# Nanobody substitutions against a ferric uptake regulation protein

The target is a ferric uptake regulation protein from Nitrosomonadaceae, possibly a single domain of it: MERNTRQRNAILGVITEAGRPLSTQEILVEGQAAVPSLSIATVYRTLKDLITEGWIVPVKLPGEADRYELTKLGKHYHFKCSSCSKVFDIHERIKNNNLPAPADFIVESYDLILYGRCSECVPKPGGTEPGVAKHLV

The starting binder is a 118-residue nanobody (VHH): EVQLVESGGGLVQPGGSLRLSCAASGYTDSIVFMGWYRQAPGKGREFVAAINRRGSTRYADSVKGRFTISRDNSKNTVYLQMNSLRAEDTAVYYCAAYDSYRGRFAYWGQGTQVTVSS

Here is the predicted structure of the unmutated complex.
């Protein structure tokens, strides 16, 4: 019981501090800093309980294992880094309705997933990558 | 804007009880859970307890079984009932609110002092 409470607090604490959706492996590694004996089985079991209790929600991306983030109200979107596989939140509200829809279609809803490189994975300016100099402005 | 005001702190003997209150003004649906943190002199802030909109609760190991968090949705107020207080519970207690739009605890109270001393 005290071990279960410590494990749950470690897992939820990791998710809270991350400020982005985390994979089960990321949760395990970070949670082991507080609870070295934390197992992947405990992570999965605990995540199920936290979802049921309304603390977290799964983030589903096409063809991806689920990520987990704190429960949020309101629409938000996600960015996946193709290099490191980390997922990030896009909190910006879209106020411009320039969605590419066929003429005379009414858009009722949409989802947005961006794929690219996060700031840690962007090549350094002046490295070996051709063409970087043309974007110095 | 959301503002949080704590009350109920004070001086109490070991084994005693206190009830903290956190009144929220400007409360919005973007606030998805609220909680309490504490900071003892010379230490960082540590988590104490939290409650979400469904009424589910979380506690730090050090306070579980002694502290009870609750909320009154009609008054936008969160309470922390602290029983069996110990000297190590002495700290400034802060109310905090998690804003789902900002993805963090965006709002903090000024804090209320709890002192457990014989």
């Amino acid at each position: 019981m005290e071990r279960n409470t410590r494990q749950r607090n470690a897992i939820l604490g990791v998710i809270t501090e991350a400020g982005r959706p985390l994979s089960t492996q990321e949760i395990l590694v970070e949670g082991q800093a507080a609870v070295p004996s934390l197992s992947i089985a405990t992570v999965y079991r605990t995540l199920k309980d936290l979802i049921t209790e309304g603390w977290i929600v799964p983030v589903k991306l096409p063809g991806e294992a689920d990520r987990y983030e704190l429960t949020k109200l309101g629409k938000h979107y996600h960015f996946k880094c193709s290099s490191c596989s980390k997922v990030f939140d896009i909190h910006e509200r879209i106020k411009n309705n320039n969605l590419p829809a066929p003429a005379d279609f009414i858009v009722e809803s949409y989802d947005l997933i961006l794929y690219g490189r996060c700031s840690e994975c962007v090549p350094k300016p002046g490295g070996t990558e051709p063409g970087v100099a043309k974007h110095l402005v | 804007e959301v503002q949080l005001v704590e009350s109920g702190g004070g001086l109490v003997q070991p084994g005693g009880s206190l009830r903290l209150s956190c009144a929220a003004s400007g409360y919005t649906d973007s606030i998805v859970f609220m909680g309490w943190y504490r900071q003892a002199p010379g230490k960082g802030r540590e988590f104490v307890a939290a409650i979400n909109r469904r009424g589910s609760t979380r506690y730090a190991d050090s306070v579980k079984g002694r502290f009870t968090i609750s909320r009154d949705n009609s008054k936008n107020t969160v309470y922390l009932q602290m029983n069996s207080l110990r000297a190590e519970d002495t700290a400034v207690y802060y109310c905090a609110a998690y804003d789902s739009y900002r993805g963090r605890f965006a709002y903090w109270g000024q804090g209320t002092q709890v002192t457990v001393s014989s």

The site spans a helical stretch of the target from Thr5 to Thr16, the helix end and loop from Thr52 to Trp55, the strand residue Leu70 and the loop after it, and His91. At the start, the binder's CDR2 lies against Trp55 and the helical stretch, while CDR1 and CDR3 meet the region from Leu70 to Leu73. Residues are numbered sequentially along each chain, without an antibody numbering scheme.

All structures and outcomes here are computed, and none has been checked by experiment. Each mutant is made from and compared with the working design, the best so far, which changes only where stated.

## 1. Position 53

The first mutant changes arginine 53 to isoleucine in CDR2, where the arginine only grazes the target's Leu73. Predicted affinity falls, and the model cannot place the binder with confidence. So slight a contact does not explain the loss.

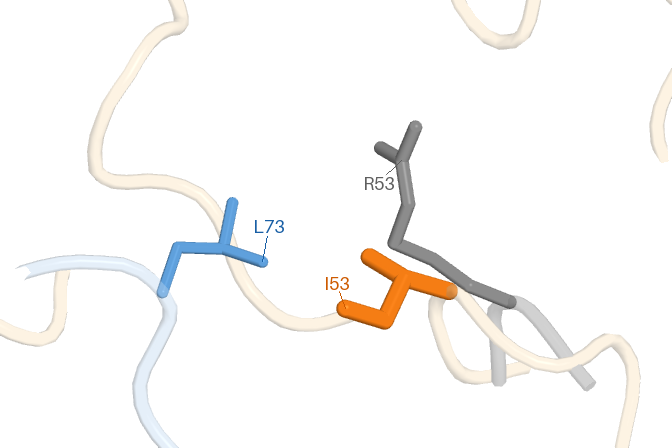
Arginine 53 to isoleucine near Leu73, with the old side chain gray, the new one orange and the target's residues blue. Only one of the repeated predictions is pictured each time, with dashes for its possible hydrogen bonds; the text goes by what most predictions agree on, which may be fewer bonds.

## 2. Positions 33 and 100

This mutant combines phenylalanine 33 to leucine with serine 100 to leucine. Phe33 rests on the target's Trp55 and Leu70, while Ser100 lies against Lys72 and hydrogen-bonds to the Leu73 backbone.

The pair ranks lower and has no reliable pose. Leucine offers neither a flat ring nor a hydroxyl, so either substitution could be responsible.

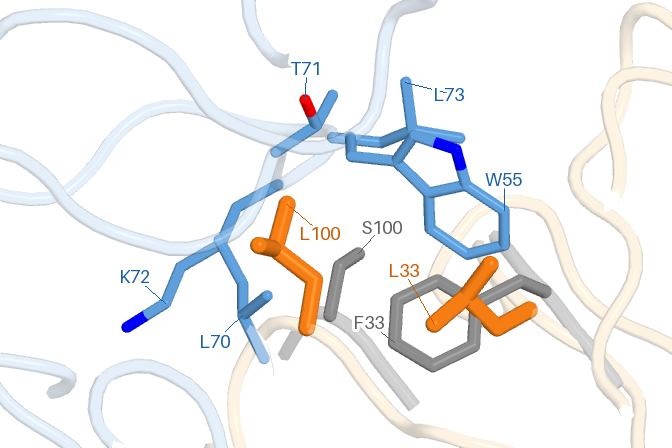
Phenylalanine 33 and serine 100 to leucine, overlaid on the earlier pose, with the target's Trp55, Leu70, Lys72 and Leu73.

## 3. Position 56

The substitution is serine 56 to arginine. The serine sits against the target's Trp55 and hydrogen-bonds to the backbone of Glu53.

By the model, this mutant is less likely to bind, and its placement is uncertain. Although Glu53 offers an opposite charge, arginine may be too long for a spot so close to the target's backbone.

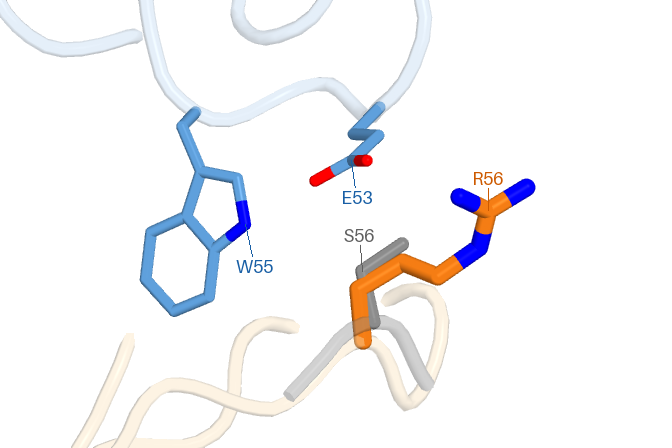
Serine 56 to arginine beside the target's Glu53 and Trp55.

## 4. Position 58

Here the change is arginine 58 to tryptophan. Arg58 touches the target's Arg8, Leu12 and Trp55 and hydrogen-bonds to Asn9 and the Arg8 backbone, with its positive charge close to that of Arg8.

The modelled interface improves, and this becomes the working design. Trp58 still hydrogen-bonds to Asn9 and now covers Leu12, Gly13, Thr16 and Trp55. The gain probably comes from removing charge repulsion and laying a broad ring over the helix, where glycine leaves room.

Elsewhere, the binder's Val32 reaches the target's Thr71, and the backbone of its Thr57 bonds to Arg8. Its Asp61 loses contact with Thr5 and gains a hydrogen bond to Asn9.

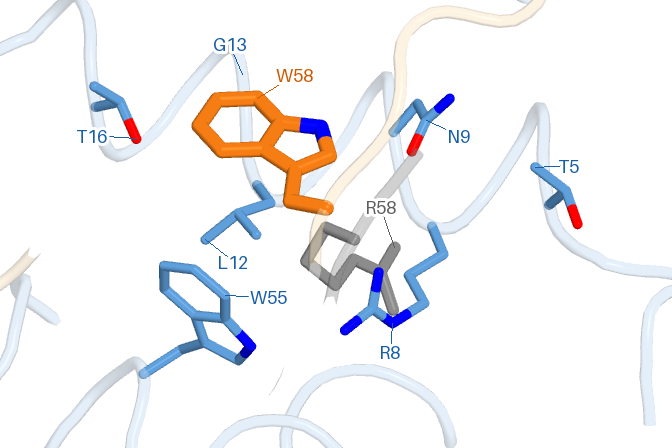
Arginine 58 to tryptophan among the target's Arg8, Asn9, Leu12, Gly13, Thr16 and Trp55.

## 5. Position 100

This mutant takes serine 100 to tryptophan in CDR3, where the serine now rests on the target's Lys72. Predicted affinity falls sharply, and no dependable pose emerges. The large ring may be hard to accommodate in this particular design, though the contacts do not show why.

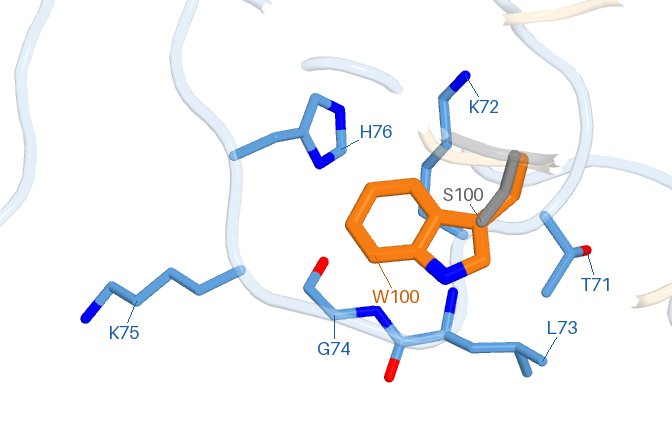
Serine 100 to tryptophan, overlaid on the earlier pose, beside the target's loop from Thr71 to His76.

## 6. Positions 52 and 101

Asparagine 52 to threonine is paired with tyrosine 101 to methionine. Asn52 hydrogen-bonds to the backbone of the target's Glu53 and leans on Trp55, while Tyr101 bonds to His91 through its own backbone.

The mutant ranks far lower, with no settled position on the target. Threonine may be too short to replace the asparagine's bond, but the loss of the tyrosine ring could also matter.

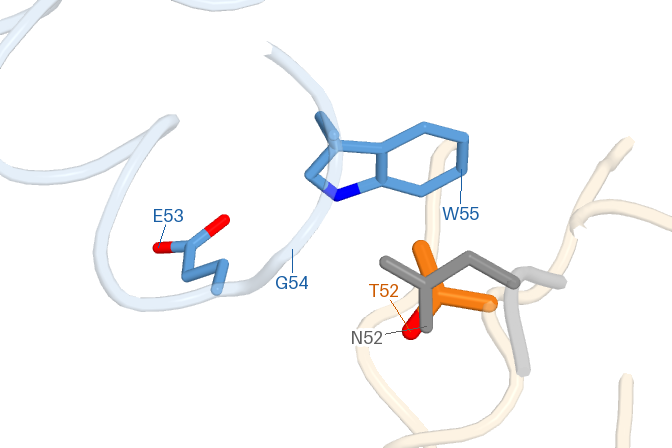
Asparagine 52 to threonine near the target's Glu53, Gly54 and Trp55.

## 7. Positions 32 and 103

The substitutions are valine 32 to lysine and glycine 103 to threonine. Val32 contacts the target's Thr71 and Leu73, and Gly103 just brushes Gly19 and Lys72.

The modelled interface deteriorates badly, leaving no trustworthy pose. Lysine may bring an unwelcome charge near the target's Lys72, or threonine may prevent a CDR3 bend that glycine allows.

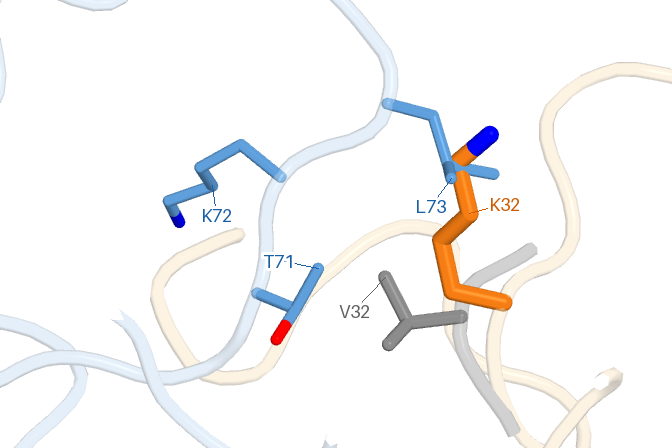
Valine 32 to lysine, overlaid on the earlier pose, beside the target's Thr71, Lys72 and Leu73.

## 8. Positions 32, 54 and 56

This mutant changes valine 32 to asparagine, arginine 54 to lysine and serine 56 to alanine. Val32 lies on the target's Thr71 and Leu73, Arg54 touches Gly54 and bonds to the Thr52 backbone, and Ser56 rests on Trp55.

Predicted affinity rises, and all three enter the working design. Asn32 stays on Leu73 and adds a hydrogen bond to the Thr71 backbone. Lys54 keeps the Thr52 bond but leaves Gly54, and Ala56 fits against Glu53 and Trp55. The added bond and the snug methyl group are plausible contributors, though no substitution is tested alone.

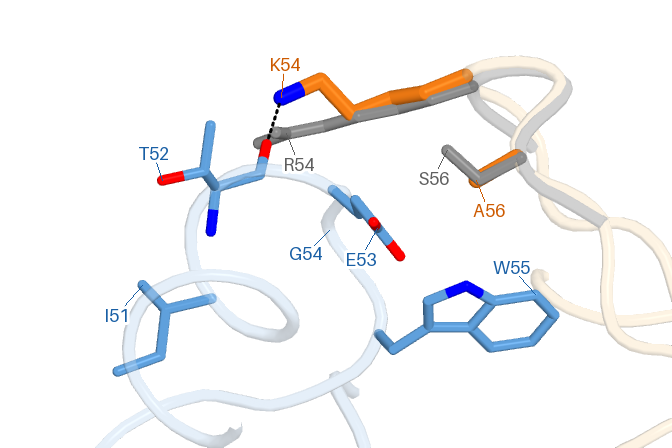
Arginine 54 to lysine and serine 56 to alanine along the target's Ile51 to Trp55.

## 9. Positions 57, 59 and 100

Threonine 57 to tyrosine comes with tyrosine 59 to asparagine and serine 100 to phenylalanine. The backbones of Thr57 and Tyr59 bond to the target's Arg8 and Asn9, respectively. Ser100 touches Lys72 and Leu73 and bonds to the Leu73 backbone.

The combination ranks lower. Tyr57 only skims Arg8 and Trp55, while Asn59 keeps the Asn9 bond. Phe100 leaves Leu73, lying against Lys72 and His91 with a backbone bond to the latter. The binder's Tyr98 also gains contact and a hydrogen bond with Thr16. These additions may not make up for the bonds lost at Arg8 and Leu73.

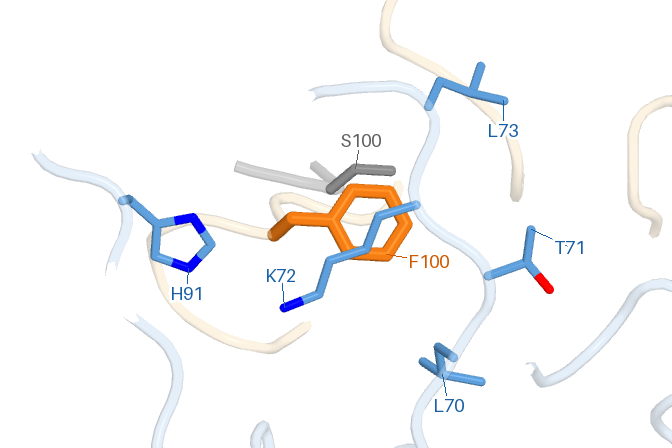
Serine 100 to phenylalanine, with the old binder overlaid on the new pose, near the target's Lys72, Leu73 and His91.

## 10. Positions 33 and 52

This mutant joins phenylalanine 33 to leucine with asparagine 52 to histidine. Both original residues touch the target's Trp55. Phe33 also covers Leu70 and Thr71, and Asn52 bonds to the Glu53 backbone.

The model finds it much less likely to bind and cannot settle on a pose. Altering both neighbors of Trp55 probably spoils the fit around that ring, though their shares cannot be separated.

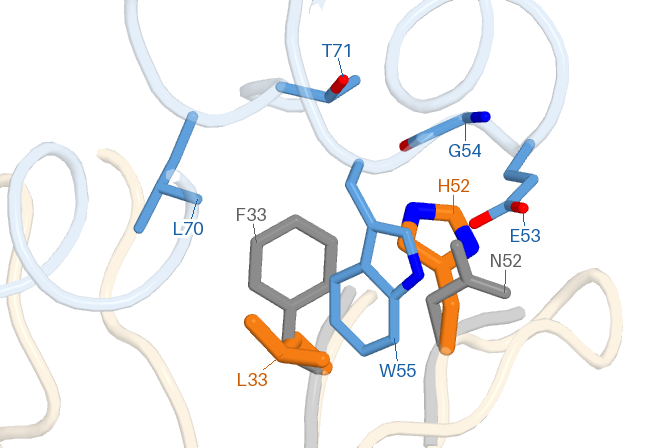
Phenylalanine 33 to leucine and asparagine 52 to histidine, overlaid on the earlier pose, with the target's Glu53, Trp55 and Leu70.

## 11. Positions 29, 33 and 101

The changes are aspartate 29 to histidine, phenylalanine 33 to glutamine and tyrosine 101 to asparagine. Asp29 grazes the target's Leu73, Phe33 covers Trp55, Leu70 and Thr71, and Tyr101 hydrogen-bonds with His91 and touches Arg93.

Predicted affinity falls steeply, and the binder's placement becomes unreliable. Two aromatic rings give way to polar amides, and glutamine seems a poor partner for the hydrophobic Trp55 and Leu70.

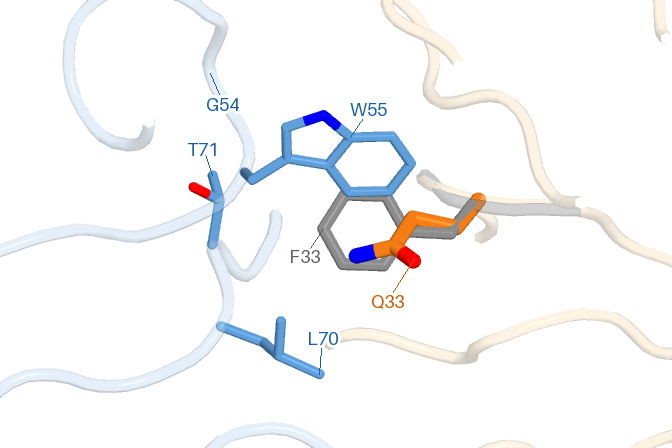
Phenylalanine 33 to glutamine, overlaid on the earlier pose, facing the target's Trp55, Leu70 and Thr71.

## 12. Position 100

Serine 100 to tryptophan is now made in a design carrying Asn32, Lys54 and Ala56. The serine touches the target's Lys72 and Leu73 and bonds to the Leu73 backbone.

The ranking is essentially unchanged, so the working design keeps serine. Trp100 spreads over Lys72, Leu73, Gly74 and His91, and the wider contact may offset the lost bond. The contrast with mutant 5 suggests that tolerance for this ring depends on the rest of the binder.

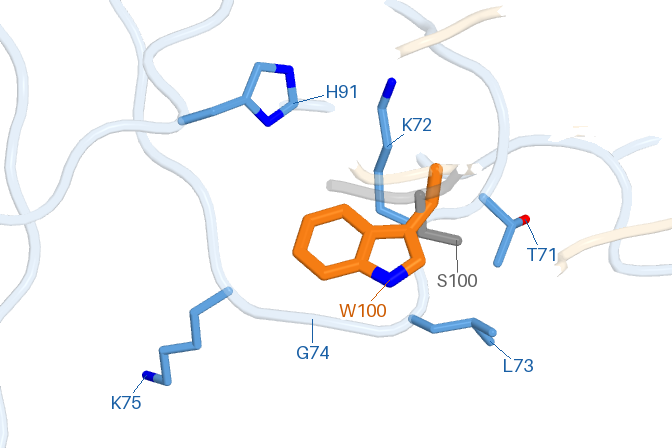
Serine 100 to tryptophan beside the target's Lys72, Leu73, Gly74 and His91.

## 13. Positions 102 and 103

This mutant combines arginine 102 to tyrosine with glycine 103 to isoleucine. The backbone of Arg102 bonds to the target's His91, and Gly103 lightly touches Gly19, Lys72 and His91.

The modelled interface deteriorates markedly. Tyr102 makes no lasting contact, and Ile103 settles on Gly19. The binder's Lys54 gains contact with Gly54, but its Trp58 loses Thr16. A reshaped CDR3 may be shifting the whole binder, and, as in mutant 7, a branched residue replacing glycine is one suspect.

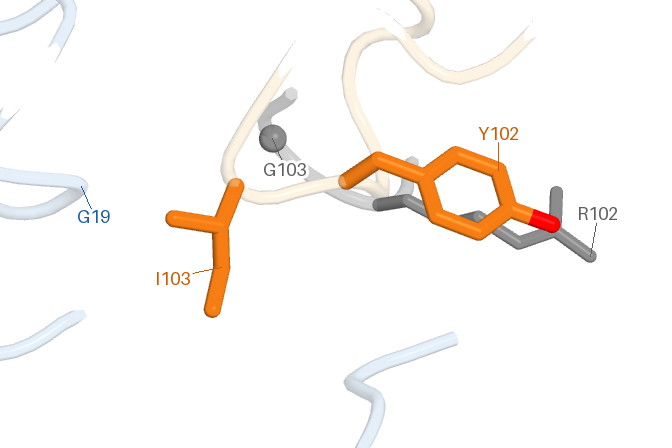
Arginine 102 to tyrosine and glycine 103 to isoleucine, with the old binder overlaid on the new pose, near the target's Gly19.

## 14. Position 59

The substitution is tyrosine 59 to methionine, at a residue whose backbone bonds to the target's Asn9. Predicted affinity holds about level, and the working design retains tyrosine. Met59 makes the same bond, which suggests that the side chain matters little here.

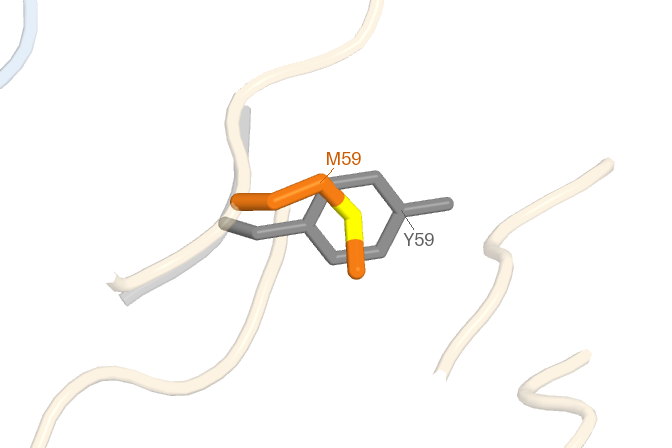
Tyrosine 59 to methionine, with no target residue close enough to be drawn.

## 15. Positions 59 and 100

Tyrosine 59 to histidine is paired with serine 100 to glutamate. Tyr59 bonds through its backbone to the target's Asn9, while Ser100 touches Lys72 and Leu73 and bonds to the Leu73 backbone.

This mutant ranks higher and becomes the working design. His59 preserves the Asn9 bond. Glu100 lies against Lys72, bonds to it through its own backbone, and hydrogen-bonds to the backbones of Leu73 and Gly74. Carboxylates are good acceptors for exposed backbone NH groups, which could explain the gain, although a contribution from histidine cannot be excluded.

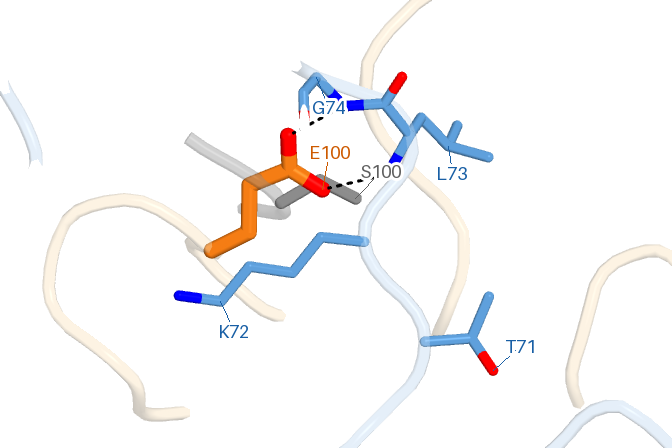
Serine 100 to glutamate against the target's loop from Thr71 to Gly74.

## 16. Positions 29 and 33

The changes are aspartate 29 to arginine and phenylalanine 33 to threonine. Asp29 has only a glancing contact with the target's Leu73, whereas Phe33 spans Trp55, Leu70 and Thr71.

By the model, binding becomes far less likely, and no convincing pose is found. Threonine is probably too small to cover that patch, but the charge reversal at position 29 may contribute.

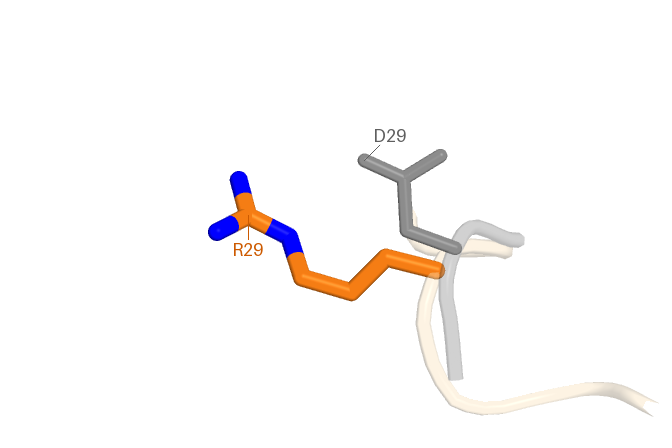
Aspartate 29 to arginine, overlaid on the earlier pose, with no target residue close enough to be drawn.

## 17. Positions 100 and 101

This mutant takes glutamate 100 to alanine and tyrosine 101 to serine. Glu100 hydrogen-bonds along the target's Lys72 to Gly74, and Tyr101 rests on His91 and bonds to it through its own backbone.

It ranks much lower. Ala100 keeps only its packing against Lys72, and Ser101 scarcely reaches His91. The binder's Phe33 also loses Thr71, and its Phe105 loses Thr16. Shortening both side chains appears to loosen CDR3 and the contacts around it.

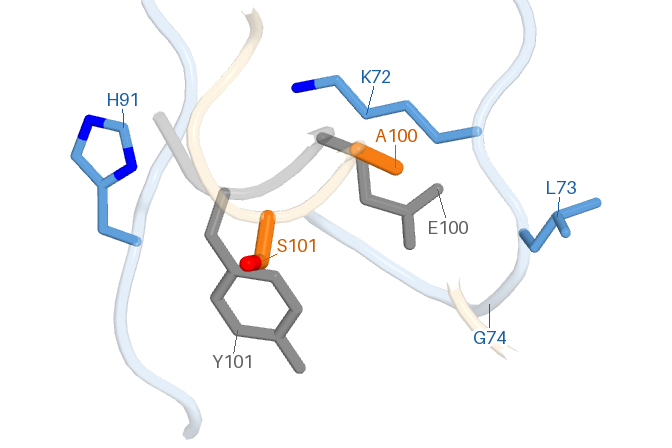
Glutamate 100 to alanine and tyrosine 101 to serine near the target's Lys72, Leu73, Gly74 and His91.

## 18. Positions 52 and 105

Asparagine 52 to lysine comes with phenylalanine 105 to valine. Asn52 bonds to the backbone of the target's Glu53 and touches Trp55, and Phe105 lies on Thr16.

Predicted affinity falls a long way, and the pose is left undetermined. Lysine may be too long for the asparagine's niche, and valine may be too short to reach Thr16.

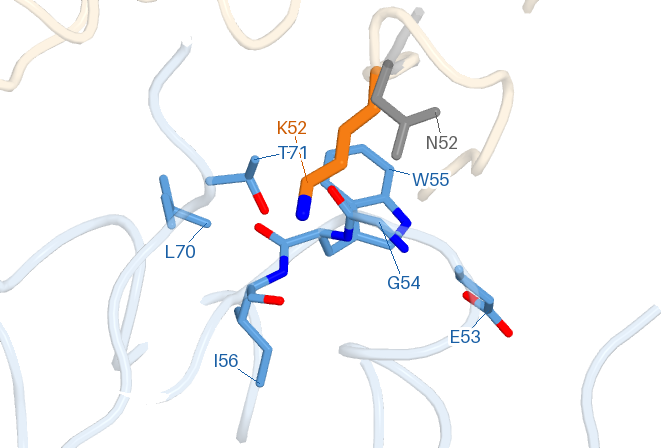
Asparagine 52 to lysine, overlaid on the earlier pose, near the target's Glu53, Gly54 and Trp55.

## The resulting design

The best design overall is mutant 15: EVQLVESGGGLVQPGGSLRLSCAASGYTDSINFMGWYRQAPGKGREFVAAINRKGATWHADSVKGRFTISRDNSKNTVYLQMNSLRAEDTAVYYCAAYDEYRGRFAYWGQGTQVTVSS

It carries valine 32 to asparagine, arginine 54 to lysine, serine 56 to alanine, arginine 58 to tryptophan, tyrosine 59 to histidine and serine 100 to glutamate. It ranks far higher than the start, and its predicted interface is moderately confident.

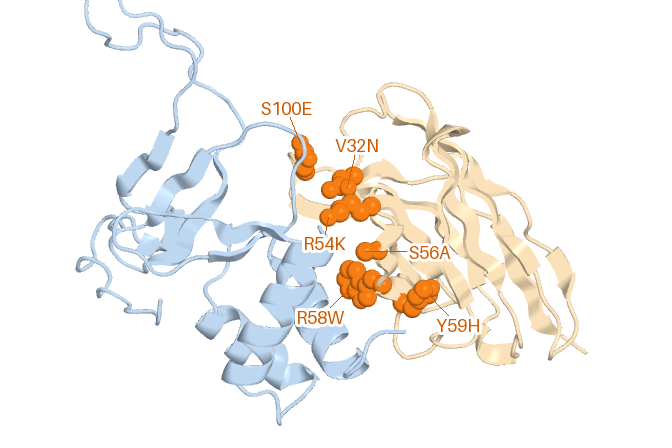
The whole complex, with the target pale blue, the binder pale orange and the side chains that differ from the start as orange spheres.

## What the target wants from a binder

The predictions favor close packing around the target's Trp55. Tryptophan at binder position 58 links it to the helix from Asn9 to Thr16, and is the only substitution shown to help on its own. Position 56 appears to need a small side chain. Phe33 and Asn52 look worth keeping, since every mutant replacing either ranks lower, though always with other changes present.

Around this core, the model favors polar side chains that bond to the target's backbone: Asn32 to Thr71, Lys54 to Thr52, and Glu100 to Leu73 and Gly74. The binder's Tyr101 supplies an aromatic contact with His91, and its Phe105 one with Thr16. Position 59 binds through its backbone and tolerates different side chains.

The predictions argue against arginine at position 58 beside the target's Arg8, arginine at 56, and isoleucine in place of Arg53. On weaker evidence from combined substitutions, they also disfavor lysine at 32, branched residues in place of Gly103, and losing the aromatic rings at 33, 101 and 105.